Tuning an antibody Fv against a Rap1a immunity protein domain

The target is a Rap1a immunity protein domain-containing protein from Rhodopseudomonas palustris: MELIVTTNREILMRLYIALSLLGVFNFANPVLAGSEFTGNELLVACNSSDEMVKLVCRKYIAGIAQGMRIGISIAGKNGDCLPDQATETQLTRIAVKFMTEAPEHLHYPAAPIVALGLRSVFKCPTQ

The starting binder is an antibody Fv: VH: EVQLVESGGGLVKPGGSLKLSCAASGFTFSDYSMSWVRQTPEKRLELVAHIRRGGSKTYYPDTVKGRFTISRDNAKNTLYLQMSSLKSEDTAMYYCTRVKQYAGTFDYWGQGTTLTVSS VL: DIVMTQSHKFMSTSVGDRVSITCKASQDLDYDLAWYQQRPGQSPKLLIYSATDRDTGVPDRFTGSGSGTDFTFTISSVQAEDLAVYYCQQTFEFPPTFGGGTKLEIK

In silico complex, binder last:
């Protein structure tokens, strides 16, 4: 097992790419599947002392929460499981706690890991 | 253009009741949590009620709990505040507000409607 | 409830000056703080959320900084239209609570 140490610019670039992929599903997704931002990379970003890197972490997690809400609503389920008043900072604390307590999966893409952590706290429907 | 228009304010005696309405337009009303925020004559801002976008979950500070009821009609794009057992301390400008998703802040405010509670 | 303190009720400044308004919380908020502007006769307007993030359409001269218990709102070059009361608000826990406001007066 190898711990990847990356610069703040490299972390920001990876986060920028991951945020772009959240909005682009139809064309770029198959081509970029192998470059998806990992749970390890997200956890490093969220624990950074750099304010810009921490900001991008919060925005990434907020994007996942918004995607979950939309997906639940399209499926005709109770989309109100994630309260609007739950702030980006609160959602970040929940996701960071989950990732920290379950390190065995952090080499996988960050988005499903964050979604799982948020679902476990707010009891959002799975199907 | 997002618009929130409050109505129903007026003069009420202590112990009385009043219902405020807020007409929303320019956005998908059912996608947003909504709140009522009041501004006292001393210019202090206070949240008085919050309702989640589905309408089934409501929240109140202790100062109004049991006296105020927030509700919404998503088909009519309308938010309501039913107030009862009114006190002089409830005298304020009442604002209808939209809650910014995942920020807990109020990104749009109506013009406000005034409630005066006086003998 | 979390108490939000704005120690200066009034501040005087001149057009073109840099001015900073402070807000202190009774407990650690992380980044869960907002700033509002209320011009005379108008409703409050959201300027800053999550301590540092400008809301859509808010000019660059308005910035927020700080975390935890100590927060600062700065206008880098005051304009005449910035005559207003400025409120901080915590979003860390229910009920969200506001500071008492700081009235900015233009000389």
């Amino acid at each position: 097992m190898e711990l990847i140490v990356t610069t703040n610019r490299e972390i920001l670039m990876r986060l920028y790419i991951a945020l772009s992929l959240l909005g682009v599903f139809n064309f770029a997704n198959p081509v970029l599947a192998g470059s998806e931002f990992t749970g390890n990379e997200l956890l490093v970003a969220c624990n950074s002392s750099d304010e810009m890197v921490k900001l991008v972490c919060r925005k990434y997690i907020a994007g996942i929460a918004q995607g979950m809400r939309i997906g639940i609503s399209i499926a005709g389920k109770n989309g109100d499981c994630l309260p609007d008043q739950a702030t980006e900072t609160q959602l970040t604390r929940i996701a960071v706690k989950f990732m920290t307590e379950a390190p065995e999966h952090l080499h996988y893409p960050a988005a499903p890991i964050v979604a799982l952590g948020l679902r476990s706290v707010f009891k959002c429907p799975t199907q | 253009e997002v618009q929130l228009v409050e109505s129903g304010g007026g003069l009420v005696k202590p112990g009385g009741s009043l219902k405020l309405s807020c007409a929303a337009s320019g956005f998908t009303f059912s996608d947003y949590s909504m709140s009522w925020v009041r501004q006292t004559p001393e210019k202090r801002l206070e949240l008085v009620a919050h309702i989640r976008r589905g309408g089934s979950k409501t929240y109140y500070p202790d100062t109004v709990k049991g006296r105020f009821t927030i509700s919404r009609d998503n088909a009519k794009n309308t938010l309501y505040l039913q107030m009862s057992s009114l006190k002089s301390e409830d005298t304020a400008m009442y604002y209808c507000t939209r809650v910014k998703q995942y920020a807990g802040t109020f990104d749009y405010w109506g013009q406000g409607t005034t409630l005066t509670v006086s003998s | 409830d979390i108490v939000m303190t704005q120690s200066h009720k009034f501040m005087s400044t001149s057009v073109g000056d840099r001015v900073s308004i402070t807000c202190k919380a009774s407990q650690d908020l992380d980044y869960d703080l907002a700033w509002y502007q209320q011009r005379p006769g108008q409703s409050p307007k959201l300027l800053i959320y999550s301590a540092t993030d400008r809301d859509t359409g808010v000019p660059d001269r308005f910035t927020g900084s700080g975390s935890g218990t100590d927060f600062t709102f700065t206008i880098s070059s005051v304009q005449a239209e910035d005559l207003a009361v400025y409120y901080c608000q915590q979003t860390f826990e229910f009920p969200p609570t506001f500071g008492g406001g700081t009235k900015l007066e233009i000389k």

The site centres on a target loop, Gly79 to Thr87, flanked by helices carrying Arg58, Lys59, Ala65, Gln66, Arg69, Glu88, Thr89, Leu91 and Arg93. Binder residues are marked heavy or light, and numbering is sequential along each chain. Nothing here is measured: structures and outcomes alike come from a prediction model. Each mutant is made from and compared with the working design, the best so far.

The first mutant combines heavy S33R/Y102L with light S50F. Heavy Ser33 hydrogen-bonds to target Asp84, heavy Tyr102 lies against target Ala65, Gln66, Asp84 and Leu91, and light Ser50 grazes target Glu88. Predicted affinity, set against the starting design, comes out far behind. The model cannot place the binder reliably. Crowding by the arginine or loss of the aromatic ring at heavy 102 could be responsible.

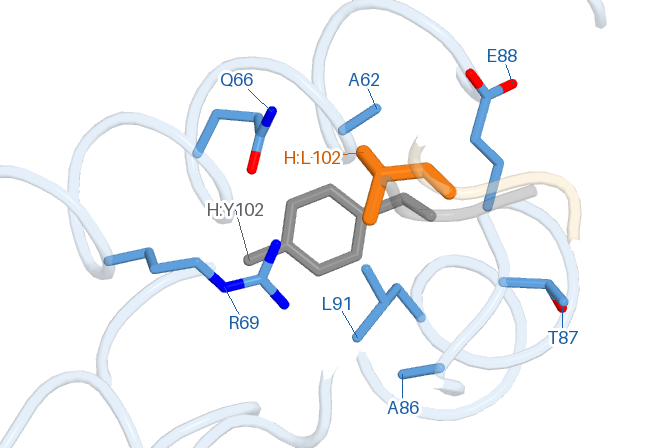
Heavy Y102L near target Gln66, Arg69 and Leu91, with the old side chain gray, the new one orange and target residues blue. The close-ups each come from a single predicted structure, whose polar contacts are dashed; only those that persist from model to model count as bonds in the text.

Next is heavy Y32W/G104N with light D30E. Both heavy residues skim the target loop, while light Asp30 rests on target Thr89 and forms a salt bridge with Arg93. What this produces is essentially unaltered predicted binding, so the working design stays. Light Glu30 keeps those interactions, heavy Trp32 remains peripheral, and heavy Asn104 meets target Gln85. A longer acid seems acceptable at light 30.

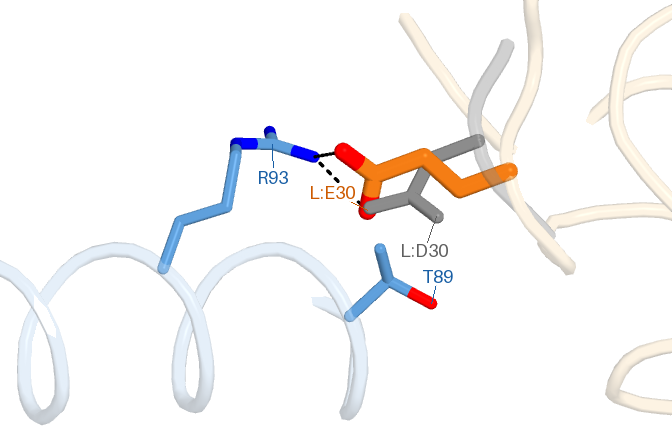
Light D30E beside target Thr89 and Arg93.

Now take heavy G54L with light D32Y/D53E. Heavy Gly54 brushes target Asp80, light Asp32 hydrogen-bonds to target Thr87 and Thr89, and light Asp53 pairs with target Lys59. Predicted affinity is severely compromised, and no dependable complex emerges. Tyrosine may fit poorly where a short carboxylate meets the threonines, though the other substitutions could contribute.

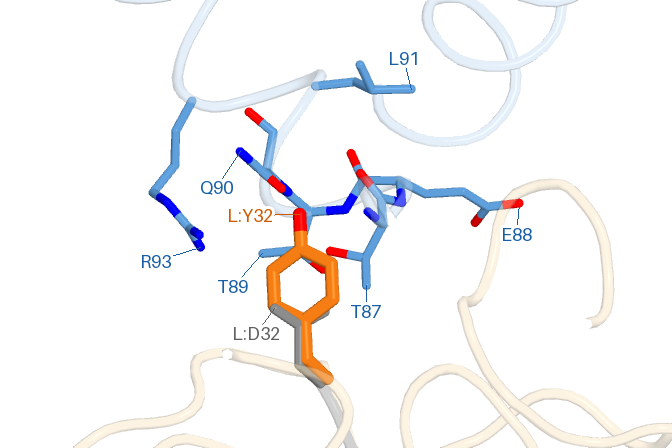
Light D32Y, laid onto the working design's pose, near target Thr87, Glu88 and Thr89.

Heavy D31Q/Y32N with light Y49L changes residues in glancing contact: heavy Asp31 with target Arg69 and Asp84, heavy Tyr32 with Asp84, and light framework Tyr49 with target Lys59 and Glu88. With these, the binder is predicted to hold the target far less firmly. Its placement is uncertain, and the old contacts do not explain so large a loss.

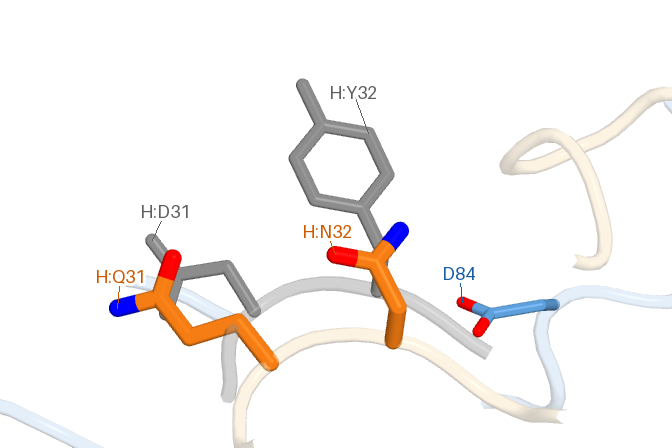
Heavy D31Q/Y32N beside target Asp84.

Heavy S33L alone replaces the CDR-H1 serine that bonds to target Asp84 through backbone and side chain. Swap it in and the Fv ends up a much weaker binder in the model, without a trustworthy pose. Leucine, like arginine earlier, is larger and lacks the hydroxyl, suggesting that Asp84 needs a small hydrogen-bonding neighbour here.

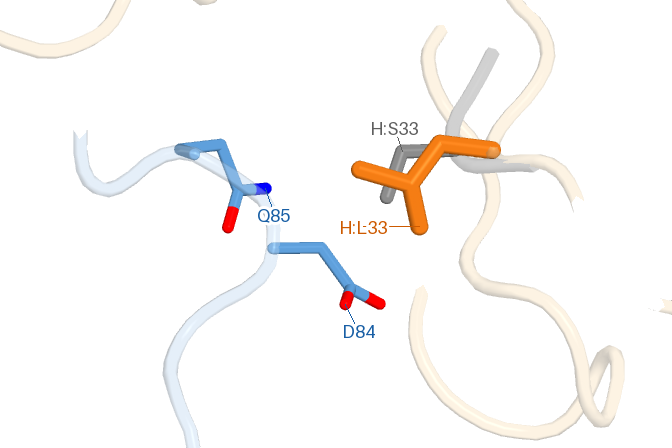
Heavy S33L beside target Asp84 and Gln85.

Heavy H50K with light D30L replaces a histidine hydrogen-bonded to target Gln85 and the acid paired with target Arg93. Once they are introduced, predicted binding becomes far weaker. The binding geometry is unresolved. Leucine cannot form the salt bridge, but its cost cannot be separated from the lysine's.

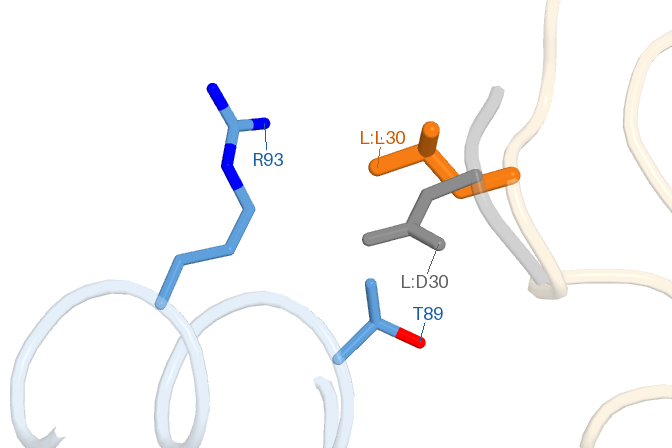
Light D30L beside target Thr89 and Arg93.

Light D30W changes only that acid, which sits against target Thr89 and Arg93. Its computed affinity comes out behind the working design's, again with no reliable placement. Since glutamate is tolerated and both mutants with a hydrophobic residue here lose ground, the negative charge probably matters.

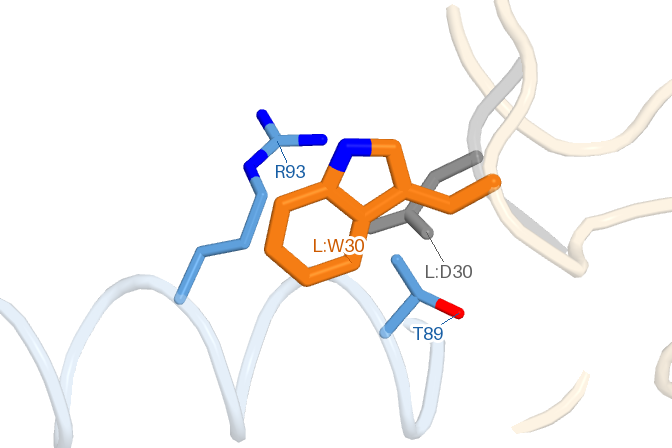
Light D30W beside target Thr89 and Arg93.

Heavy D31Y/R52K/R53N alters a peripheral aspartate and the CDR-H2 arginines. Heavy Arg52 forms a salt bridge with target Asp80, bonds to its backbone and leans on Pro83. Heavy Arg53 bonds to the target Gly79 backbone, close to the like-charged Arg69. The result is far weaker predicted binding, with no credible pose. Lysine keeps the charge, but neither it nor asparagine has arginine's reach and broad hydrogen-bonding head, which this loop may need. No single substitution is isolated.

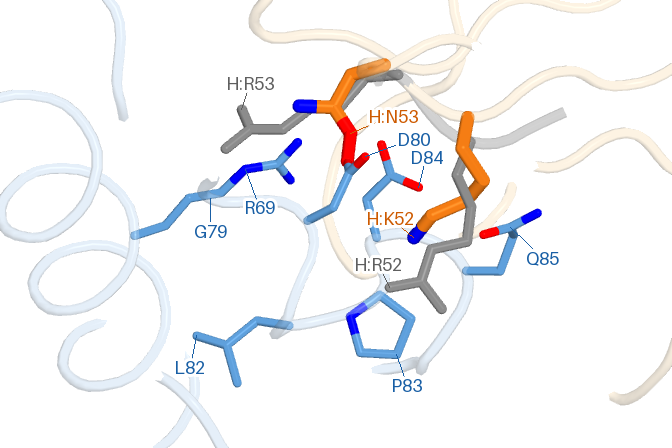
Heavy R52K/R53N near target Arg69, Gly79, Asp80 and Pro83.

Heavy Y102F removes the hydroxyl from the CDR-H3 ring lying among target Ala65, Gln66, Asp84 and Leu91. Predicted affinity is improved, and this becomes the working design. Heavy Phe102 keeps the backbone hydrogen bonds to target Asp84 and Glu88 and trades packing against Asp84 for Arg69 and Leu82. Heavy Gly104 also gains a backbone bond to Asp84. This partly hydrophobic pocket probably prefers a ring with no hydroxyl to bury.

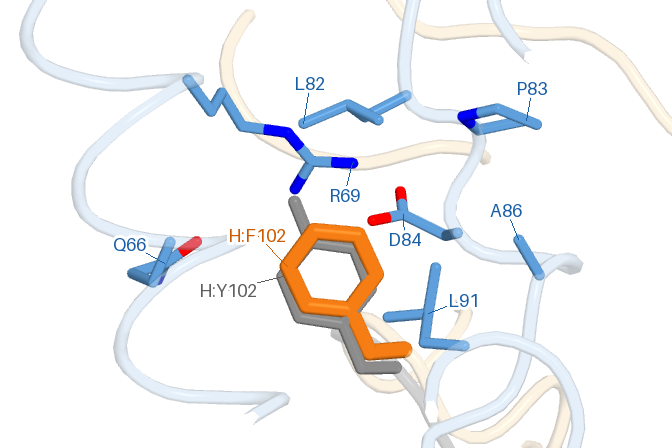
Heavy Y102F among target Gln66, Arg69, Leu82, Asp84 and Leu91.

Heavy Y59H with light D32S changes a tyrosine just reaching target Gln85 and the aspartate bonded to target Thr87 and Thr89. The modelled binder holds the target much less firmly and cannot be positioned with confidence. Both mutants lacking light Asp32 fare badly, which points to its carboxylate, although neither changes it alone.

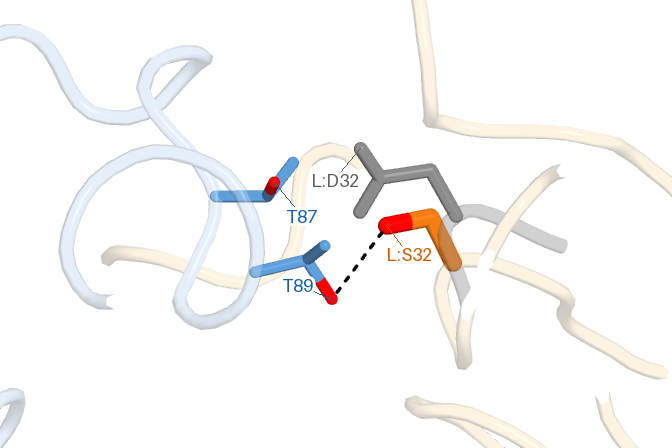
Light D32S beside target Thr87 and Thr89.

In heavy Q101N with light S50K, the outgoing glutamine bonds to target Gln66 and rests on Asp84, while the serine skirts target Arg58 and Glu88. Swap these in and the Fv ends up a far weaker predicted binder, with no clear docking. Asparagine may be too short, or lysine may be unwelcome near target Arg58.

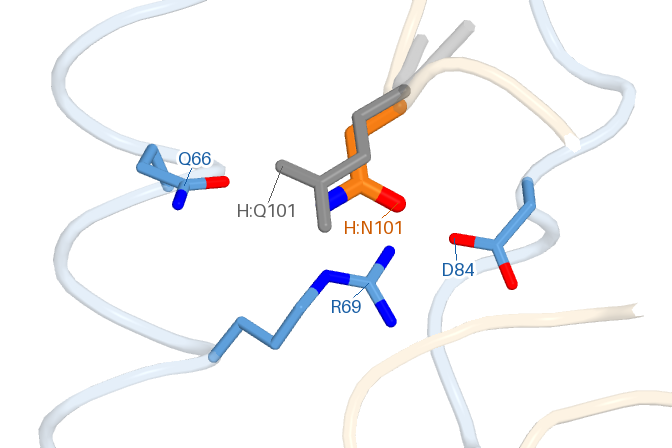
Heavy Q101N near target Gln66, Arg69 and Asp84.

Heavy Y32S removes a ring that only brushes target Asp84. Once it is introduced, the Fv becomes a tighter binder in the prediction, and the substitution is kept. The serine is just as peripheral, but heavy Gln101 shifts from target Gln66 and Asp84 to Arg69. Direct contacts do not explain the gain, which may come from neighbouring loops settling differently.

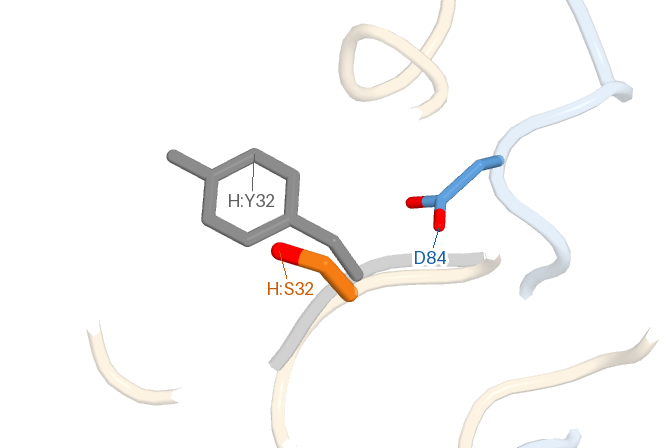
Heavy Y32S beside target Asp84.

Next comes heavy V99P/Q101L with light T91S. Heavy Val99 lies against target Asp84, heavy Gln101 against target Arg69, and light Thr91 grazes target Thr87. Predicted affinity comes out ahead of the working design's, and all three carry forward. Heavy Leu101 spans target Gln66, Arg69 and Asp84, while heavy Pro99 and light Ser91 make little contact. Nearby packing rearranges, with heavy Phe102 exchanging target Leu82 for Asp84. Leucine may cover the nonpolar parts of these polar side chains and proline may stiffen CDR-H3, but the credit belongs to the set.

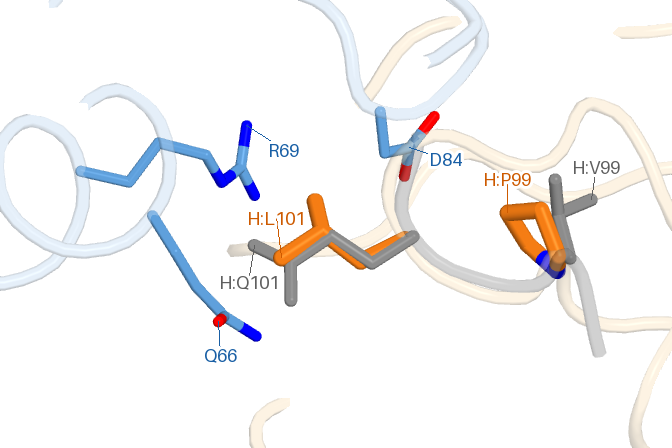
Heavy V99P/Q101L near target Gln66, Arg69 and Asp84.

Light D53T replaces a CDR-L2 acid that pairs with target Lys59 but also lies near Glu88. This produces about the same predicted binding and is not adopted. Light Thr53 hydrogen-bonds to Lys59, so relief from repulsion plausibly offsets the lost salt bridge.

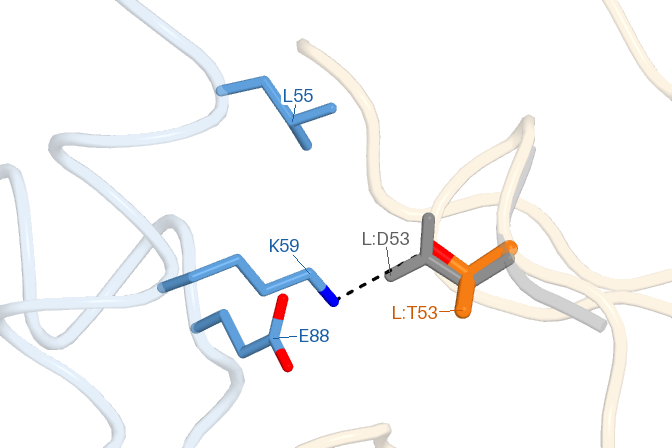
Light D53T near target Leu55, Lys59 and Glu88.

Heavy L101S with light S50N replaces the leucine covering target Gln66, Arg69 and Asp84, and a serine at the edge of target Glu88. Predicted affinity is compromised, so the working design stands. Heavy Ser101 hydrogen-bonds to target Arg69 and light Asn50 to Glu88, while heavy Asp31 loses its backbone bond to Arg69. The new polar contacts, which must compete with water, apparently do not repay what is lost.

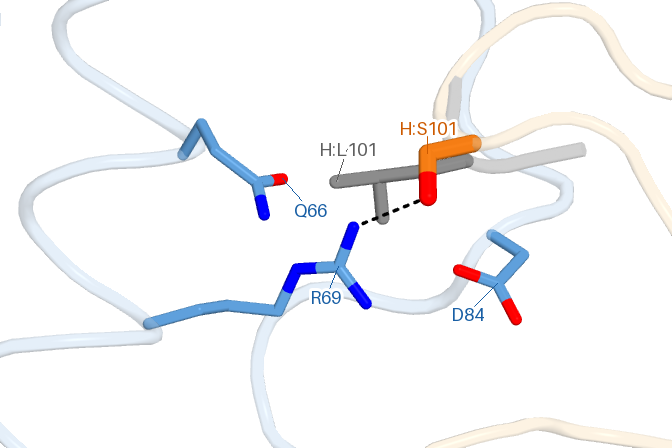
Heavy L101S near target Gln66, Arg69 and Asp84.

Heavy A103T with light F92A changes an alanine skimming target Asp84, Ala86 and Thr87, and a phenylalanine just reaching target Arg93. With these, the binder is predicted to hold the target more firmly, and both are kept. Heavy Thr103 stays marginal, light Ala92 has no consistent contact, and light Asp32 loses packing against target Thr89. These contacts do not account for the improvement.

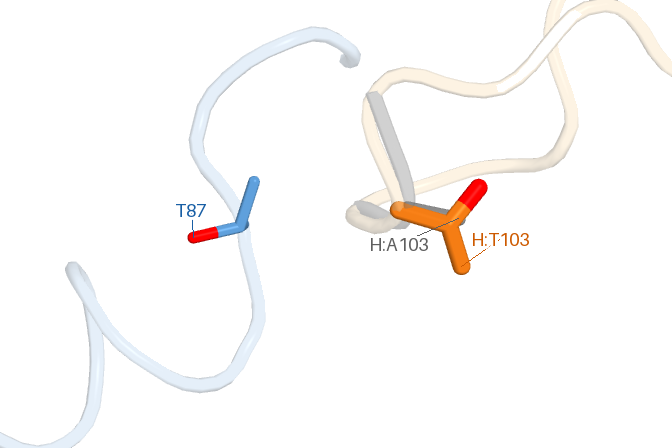
Heavy A103T beside target Thr87.

The best design overall carries heavy Y32S/V99P/Q101L/Y102F/A103T and light T91S/F92A. It has a confidently modelled interface and is predicted to bind far better than the start: VH: EVQLVESGGGLVKPGGSLKLSCAASGFTFSDSSMSWVRQTPEKRLELVAHIRRGGSKTYYPDTVKGRFTISRDNAKNTLYLQMSSLKSEDTAMYYCTRPKLFTGTFDYWGQGTTLTVSS VL: DIVMTQSHKFMSTSVGDRVSITCKASQDLDYDLAWYQQRPGQSPKLLIYSATDRDTGVPDRFTGSGSGTDFTFTISSVQAEDLAVYYCQQSAEFPPTFGGGTKLEIK

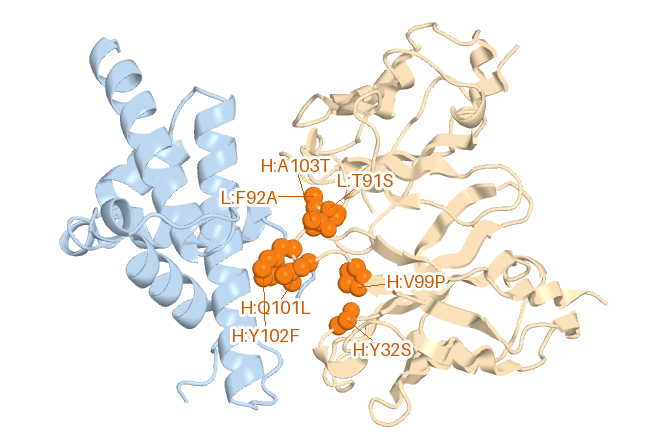
The whole final complex, with the target pale blue, the binder pale orange and side chains that differ from the start as orange spheres.

For this target, the predictions favor a polar grip on the loop, with hydrophobic packing beside it. The grip comes from heavy Ser33 at target Asp84, heavy Arg52 and Arg53 around target Asp80, light Asp32 at target Thr87 and Thr89, and an acid at light 30 facing target Arg93. Of these, only heavy 33 and light 30 are tested singly. For packing, the predictions favor phenylalanine at heavy 102, against target Ala65 and Leu91, and probably leucine at heavy 101, across target Gln66 and Arg69. Serine suits heavy 32, and light 53 accepts aspartate or threonine. They argue against bulk at heavy 33, hydrophobic residues at light 30 and, less certainly, replacing light Asp32 or putting a short polar residue at heavy 101.